# Shaping a nanobody against an ArsR-type helix-turn-helix protein

The target is an HTH ArsR-type domain-containing protein, shown here by a sequence that may cover only one domain.

Target sequence: MSFANTFKALSHPVRREILDLLKMGKMSAGEIADQFELTGATISHHLSVLKQADLVVESREKNFIYYELNTSVLEDMMVWLADLKGSKKDENE

Starting nanobody (VHH): EVQLVESGGGLVQAGESLRLSCAASGSESRNPAMGWYRQPPGKQREGVAAIRLTGVTDYAESVKGRFAISKANAKNTVYLQMNSLRPEDTAVYYCKVKRNGVDYWGQGTQVTVSS

Co-folded model of the target and the binder:
Amino acid sequence: MSFANTFKALSHPVRREILDLLKMGKMSAGEIADQFELTGATISHHLSVLKQADLVVESREKNFIYYELNTSVLEDMMVWLADLKGSKKDENE
Amino acid sequence: EVQLVESGGGLVQAGESLRLSCAASGSESRNPAMGWYRQPPGKQREGVAAIRLTGVTDYAESVKGRFAISKANAKNTVYLQMNSLRPEDTAVYYCKVKRNGVDYWGQGTQVTVSS
């Protein structure tokens, strides 16, 4: 897993909002597109970037494709950031 | 097919408040994108406020700080709290919902603000 692709995917505000939408449950590309004043093609591009960064996964239910968060990638980033931050500095003494 | 019903309009004096509501029926989507538009007498319909599923709100500059949009997801209902009303806020207010790339409009509710 390359964090470079993950950070690049997270840099765009639309993609961050898509991830926020998916916290509420899986959604189709059409359901996501309805939340923005953007074309379906533009939303599909953003979803492709998120998928290539492994931030979302596709699943199929009947004839529909749904997207949902891949929380394991986010957990890996949280661990990496926590490690980079180091020891707790707000311990009172 | 989405059906929208606005309510809460009326005649008020400048400085007073009103709360509009818009109930959506027939929507299969949880928490569709919803917004409010208005058409002042003799003018074009203009955007007032919108709220996204995430809770992100957008307002026209003329209403920032006075109007607040909110939603009740369990009821598929969006509200517009209108405070410090001015005569220039007089208009027919319309609710809009976007679903599957299609805009659905309510019938409108009249808001009249007298000086």

The site is mostly helical. It combines acidic target residues (E17, D20, E31, D34, E37) with hydrophobic ones (L21, M24, M27, F36, L38) and the polar Q35, while a strand contributes F64. Numbering runs sequentially along each chain and follows no antibody scheme.

All structures and shifts in binding described here come from computation, not experiment. Each mutant is made from the best design so far and compared with it.

## CDR1 and CDR3 along the acidic helix

S29N+P32R+K96Y+D103E is more likely to bind, by the model, than the starting design, which has no reliable placement on the target. In the mutant, binder Y96 rests against target E37, R32 grazes target Q35, and N29 makes no lasting contact. Binder E103 lies near the like charge of target E37, so the changes need not all be helpful. None can be credited separately, and all four are carried forward.

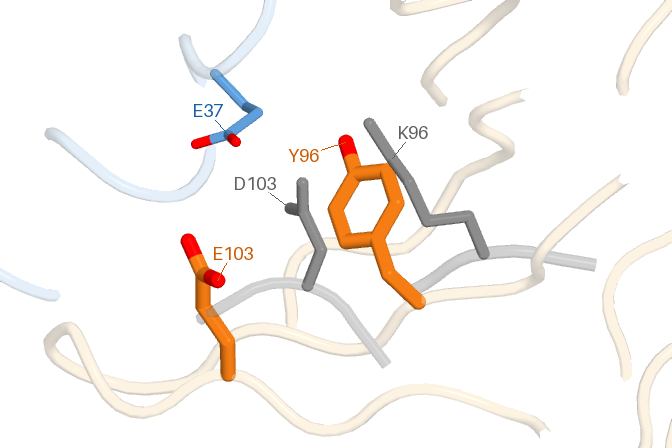
K96Y and D103E beside target E37, with old side chains in gray, new ones in orange and target residues in blue. The close-ups each come from a single predicted structure, whose polar contacts are dashed; a bond that most other predictions lack is treated as absent in the text.

With K98R, the model finds binding far less likely. Binder K98 in CDR3 lies against target D34 and forms a salt bridge with target E37, whereas the mutant has no dependable pose. Arginine keeps the positive charge, which suggests that lysine's reach or smaller tip also matters. Lysine stays.

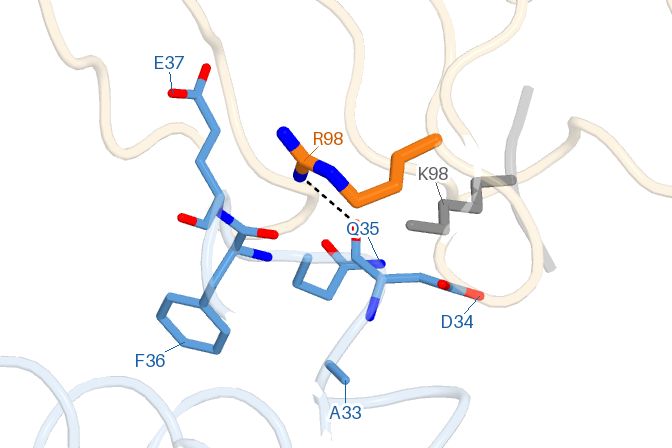
K98R with target A33, D34, Q35, F36 and E37.

A33R+G101R is much less likely to bind, by the model, and is dropped. Binder A33 in CDR1 sits against target D34 and Q35, and the backbone of G101 in CDR3 hydrogen-bonds to target D34. Arginines might seem to suit an acidic surface, but the nanobody can no longer be placed reliably. One or both positions may lack room.

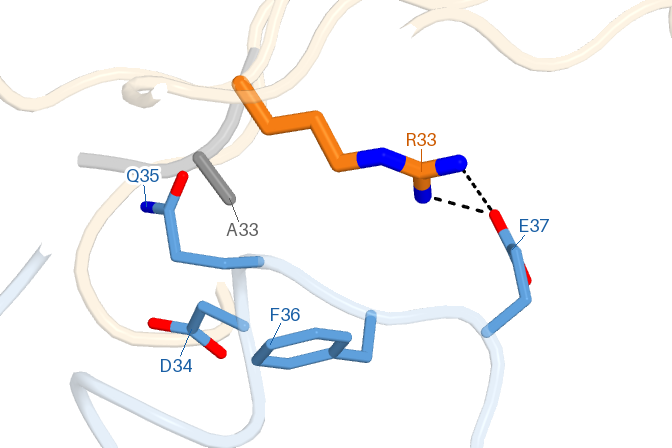
A33R next to target D34, Q35, F36 and E37.

## CDR2 and the hydrophobic patch

For T54Y+G101D, the modelled chance of binding falls steeply, and no clear pose remains. Binder T54 in CDR2 touches target D20 and L21, where a tyrosine ring could be crowded. Aspartate at binder position 101 would bring negative charge toward target D34. Either could be responsible, and neither is kept.

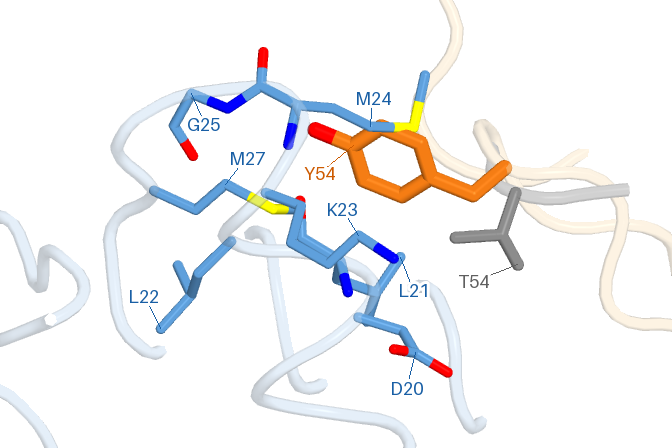
T54Y laid onto the earlier design's pose, with target D20, L21, M24 and their neighbors.

L53S+V56Y makes binding far less likely in the model. Binder L53 nestles among target L21, M24, M27 and Q35, while V56 only brushes target E17. The mutant lacks a settled pose and is discarded. Small, polar serine would plausibly leave the hydrophobic patch uncovered, though the tyrosine may contribute.

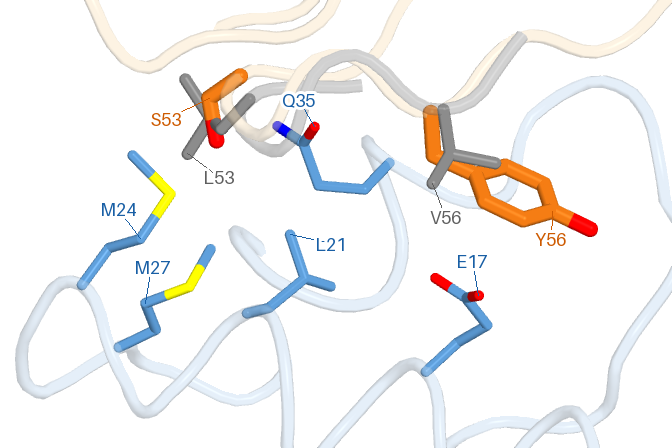
L53S+V56Y on the earlier design's pose, with target E17, L21, M24, M27 and Q35.

## The loops around target D34, Q35 and E37

R99Y is more likely to bind, by the model, and becomes the best design so far. Binder R99 in CDR3 only skims target D34, and Y99 has no consistent contact, so direct contacts do not explain the gain. The loop may settle differently: binder K98 now also presses against target E37, and E103 is no longer close to that acid, although G101 loses its backbone hydrogen bond to target D34.

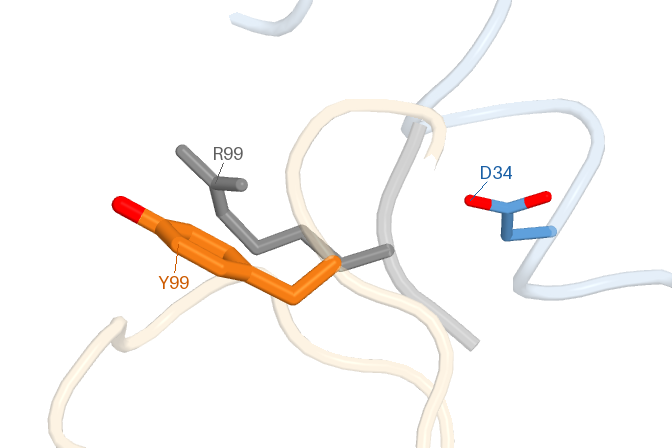
R99Y near target D34.

N31K+T54D+Y96F+K98R comes out far less likely to bind in the model, with no trustworthy pose, and is set aside. Binder N31 in CDR1 touches target M27 and hydrogen-bonds to target E31, while Y96 now only grazes target E37. T54D would put an acid beside target D20. Since K98R was damaging alone, the other changes cannot be judged.

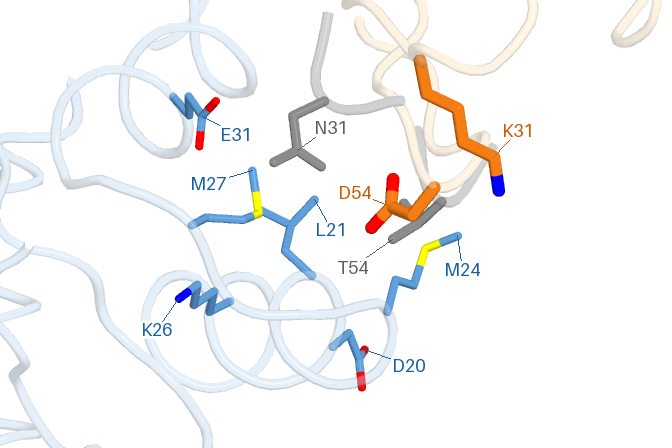
N31K and T54D on the earlier design's pose, with target D20, L21, M24, K26, M27 and E31.

R32W+R52S sharply lowers the modelled likelihood of binding. Binder R52 in CDR2 forms a salt bridge with target E17, hydrogen-bonds to the backbone of target Q35 and leans on target F36. Binder R32 makes a backbone hydrogen bond to target Q35. Serine has neither arginine's charge nor its reach, which may explain why the pose becomes uncertain, though tryptophan could also interfere. Both arginines stay.

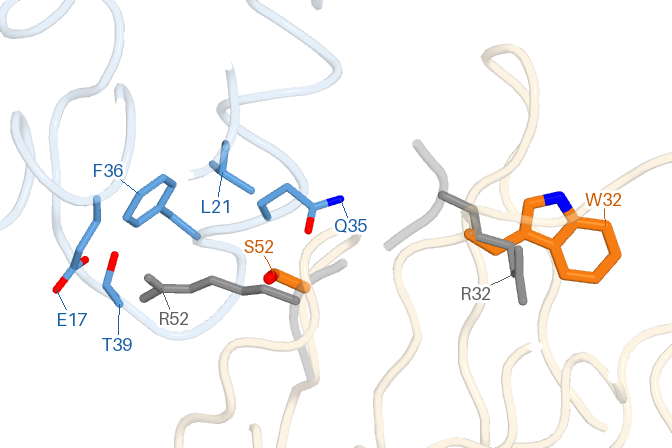
R32W+R52S on the earlier design's pose, with target E17, L21, Q35, F36 and T39.

R30I+D58T+Y96K+K98R is far less likely to bind, the model indicates, and is not kept. Binder R30 in CDR1 lies on target M24 and hydrogen-bonds to its backbone, a bond isoleucine's side chain cannot make. Binder D58 and Y96 touch the target only lightly. No reliable pose survives, but K98R alone could account for that.

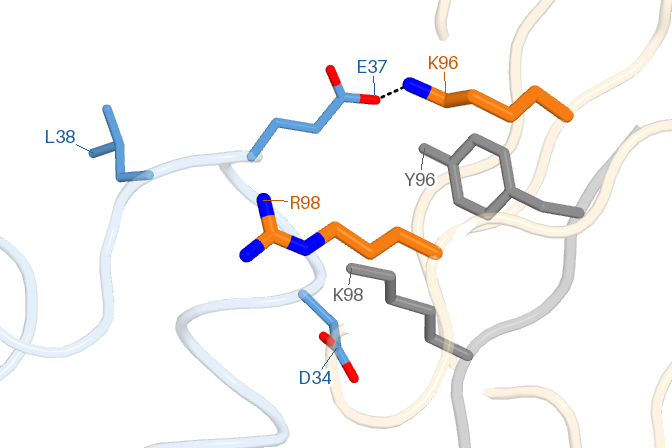
K98R and Y96K with target D34, E37 and L38.

## CDR2 and the tip of CDR3

With A50S+L53I+Y96F+N100S, binding becomes much less likely by the model, and the placement is uncertain. Before these changes, binder A50 meets target L38, L53 covers the hydrophobic patch, and Y96 and N100 graze target E37 and F64, respectively. A polar serine may suit target L38 poorly, but no single cause can be identified. The mutant is dropped.

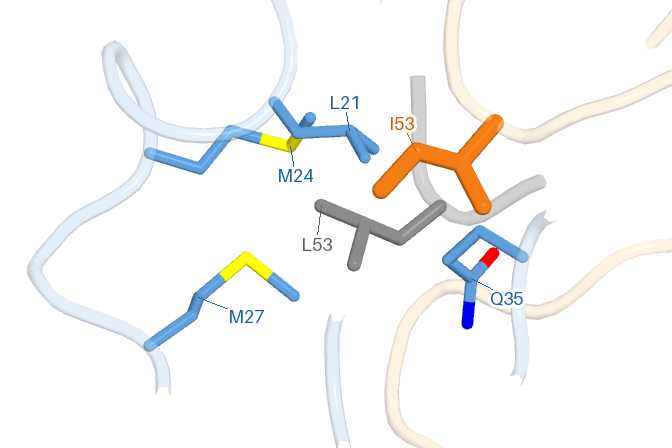
L53I among target L21, M24, M27 and Q35.

L53I+Y99D raises the modelled likelihood of binding, and both changes are carried forward. Binder I53 keeps leucine's contacts, including the backbone hydrogen bond to target Q35. Binder D99 sits near the like charge of target E31, hardly an obvious benefit. The gain may be indirect: binder N29 now hydrogen-bonds to target E31, N100 settles against target F64, and G101 regains its bond to target D34, while R32 loses its bond to target Q35.

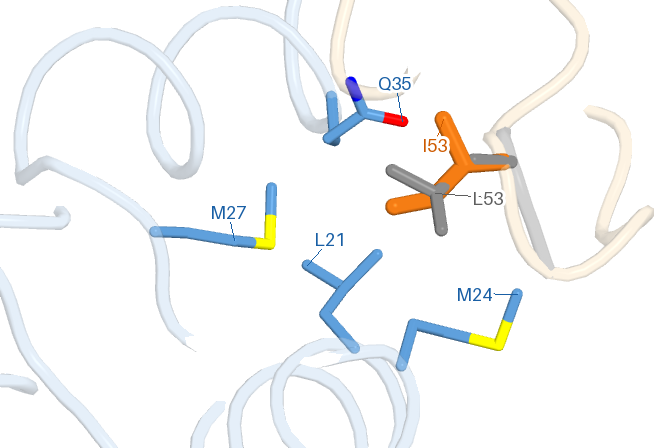
L53I facing target L21, M24, M27 and Q35.

R30D+R52Y leaves the nanobody far less likely to bind, by the model, and without a clear pose. It removes the binder arginines that reach the backbones of target M24 and Q35, along with the salt bridge to target E17. Added negative charge may also be unwelcome on this acidic site. Neither change is kept.

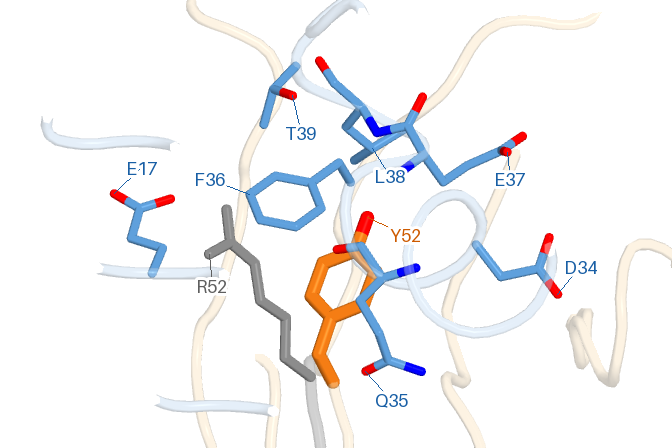
R52Y on the earlier design's pose, with target E17 and D34 through T39.

For N100G+G101D, the model makes binding much less likely. Binder N100 now hydrogen-bonds to target S28 and lies against target E31 and F64, and both it and G101 bond through their backbones to target D34. The mutant cannot be placed reliably and is discarded. Glycine removes the side-chain contacts, while aspartate may strain the turn or repel target D34.

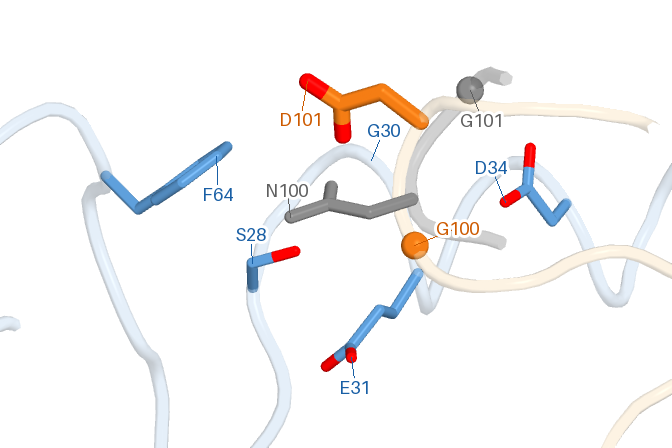
N100G+G101D on the earlier design's pose, with target S28, G30, E31, D34 and F64.

## CDR1 and the edges of the site

R30I+N31W is less likely to bind, by the model, and is not retained. Binder I30 loses arginine's hold on target M24. Binder W31 spreads over target M24, G25, M27 and E31 and keeps the backbone bond to target Q35, but gives up asparagine's hydrogen bonds to target K26 and E31. The broader packing apparently does not make up for the losses.

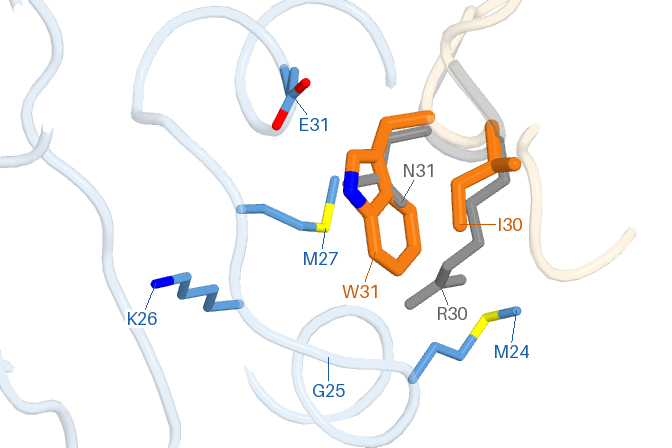
R30I+N31W with target M24, G25, K26, M27 and E31.

A50Y greatly reduces the chance of binding in the model. Binder A50 in CDR2 sits directly against target L38, and with tyrosine there is no dependable pose. The likely reason is that a space suited to a methyl group cannot hold an aromatic ring. Alanine stays.

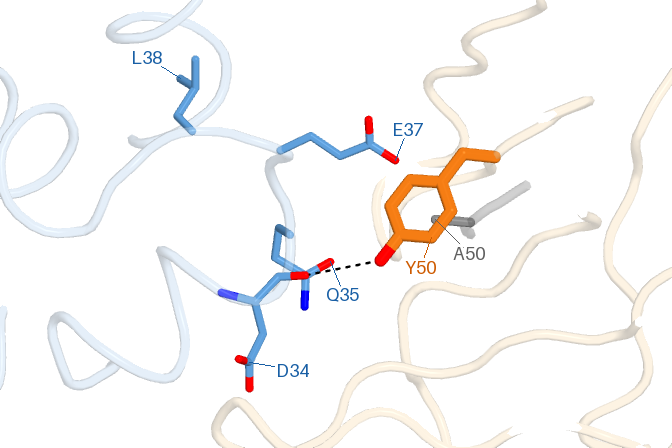
A50Y beside target D34, Q35, E37 and L38.

N31M+R32K is about as likely to bind, by the model, as the best design so far, which stays in place. Binder K32 brushes target Q35 as arginine does. Binder M31 makes the same contacts as the earlier tryptophan and loses the same hydrogen bonds. Those bonds therefore seem replaceable, hinting that R30I+N31W suffers from losing R30 or from tryptophan's bulk.

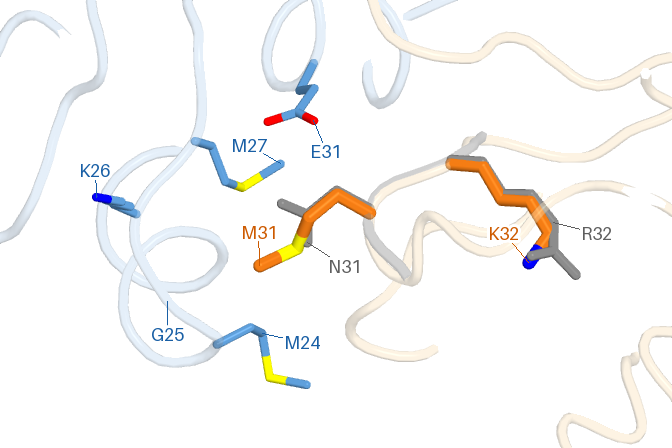
N31M+R32K with target M24, G25, K26, M27 and E31.

With N31I+K98R, the model again finds binding far less likely, and the mutant is dropped. Isoleucine cannot make the side-chain hydrogen bonds of binder N31, but neither can the tolerated methionine. The loss of a reliable pose more plausibly reflects K98R disturbing the fit against target D34 and E37.

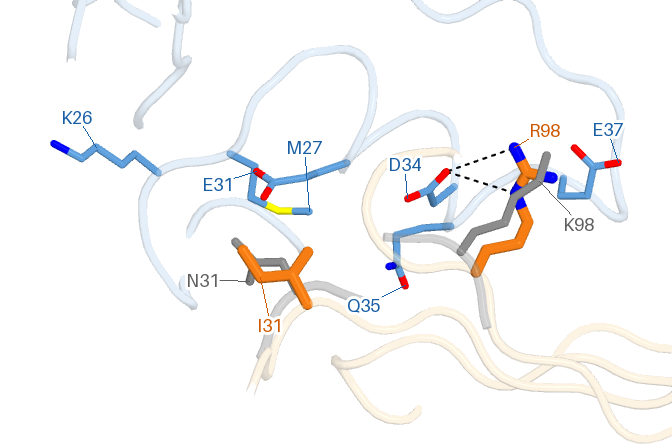
N31I+K98R with target K26, M27, E31, D34, Q35 and E37.

R30F+N100H is much less likely to bind, by the model, and is not kept. Binder F30 loses contact with target M24. Binder H100 hydrogen-bonds to target E31 but gives up target S28, D34 and F64. CDR1 loosens too, as binder N29 releases target E31 and N31 releases target K26 and M27. Either change could contribute.

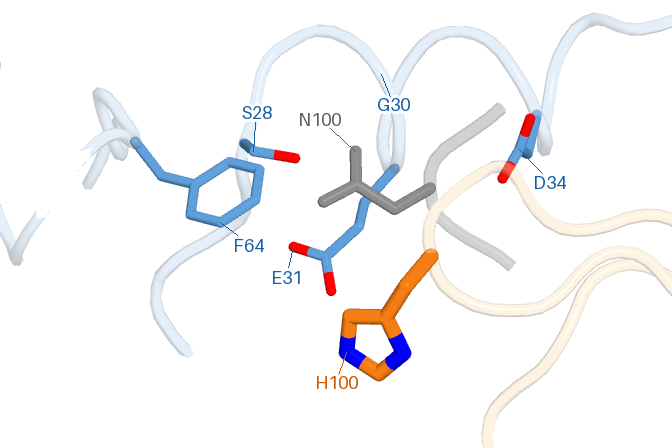
N100H with target S28, G30, E31, D34 and F64.

## The whole interface

The best design overall carries S29N+P32R+L53I+K96Y+R99D+D103E relative to the start. By the model, it is far more likely to bind than the starting nanobody, and its interface is predicted with confidence.

Final sequence: EVQLVESGGGLVQAGESLRLSCAASGSENRNRAMGWYRQPPGKQREGVAAIRITGVTDYAESVKGRFAISKANAKNTVYLQMNSLRPEDTAVYYCYVKDNGVEYWGQGTQVTVSS

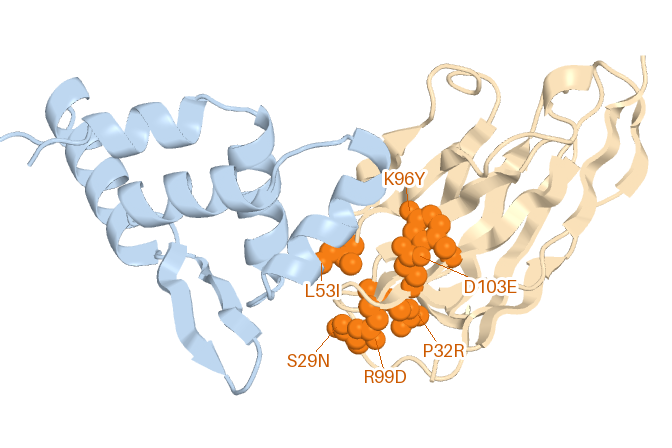
The final complex, with the target in pale blue, the binder in pale orange and side chains that differ from the start as orange spheres.

The predictions favor lysine at binder position 98, paired with target E37, which binder Y96 and framework Y37 also contact. In CDR2 they favor a small A50 against target L38, R52 reaching target E17, and leucine or isoleucine at 53 on the hydrophobic patch, with T54 alongside. Binder R30 on target M24, N100 at target S28 and F64, and the small A33 and G101 complete the core contacts. Binder position 31 appears to accept asparagine or methionine, and position 99 fares better in designs with tyrosine or aspartate than with arginine.

The clearest changes to avoid are K98R and A50Y, each tested alone. Combined mutants also argue, less directly, against removing binder R30, R52 or N100, making position 53 polar, or enlarging positions 33 and 101. Although the site is acidic, the predictions favor positive charges that fit particular partners over simply adding more of them.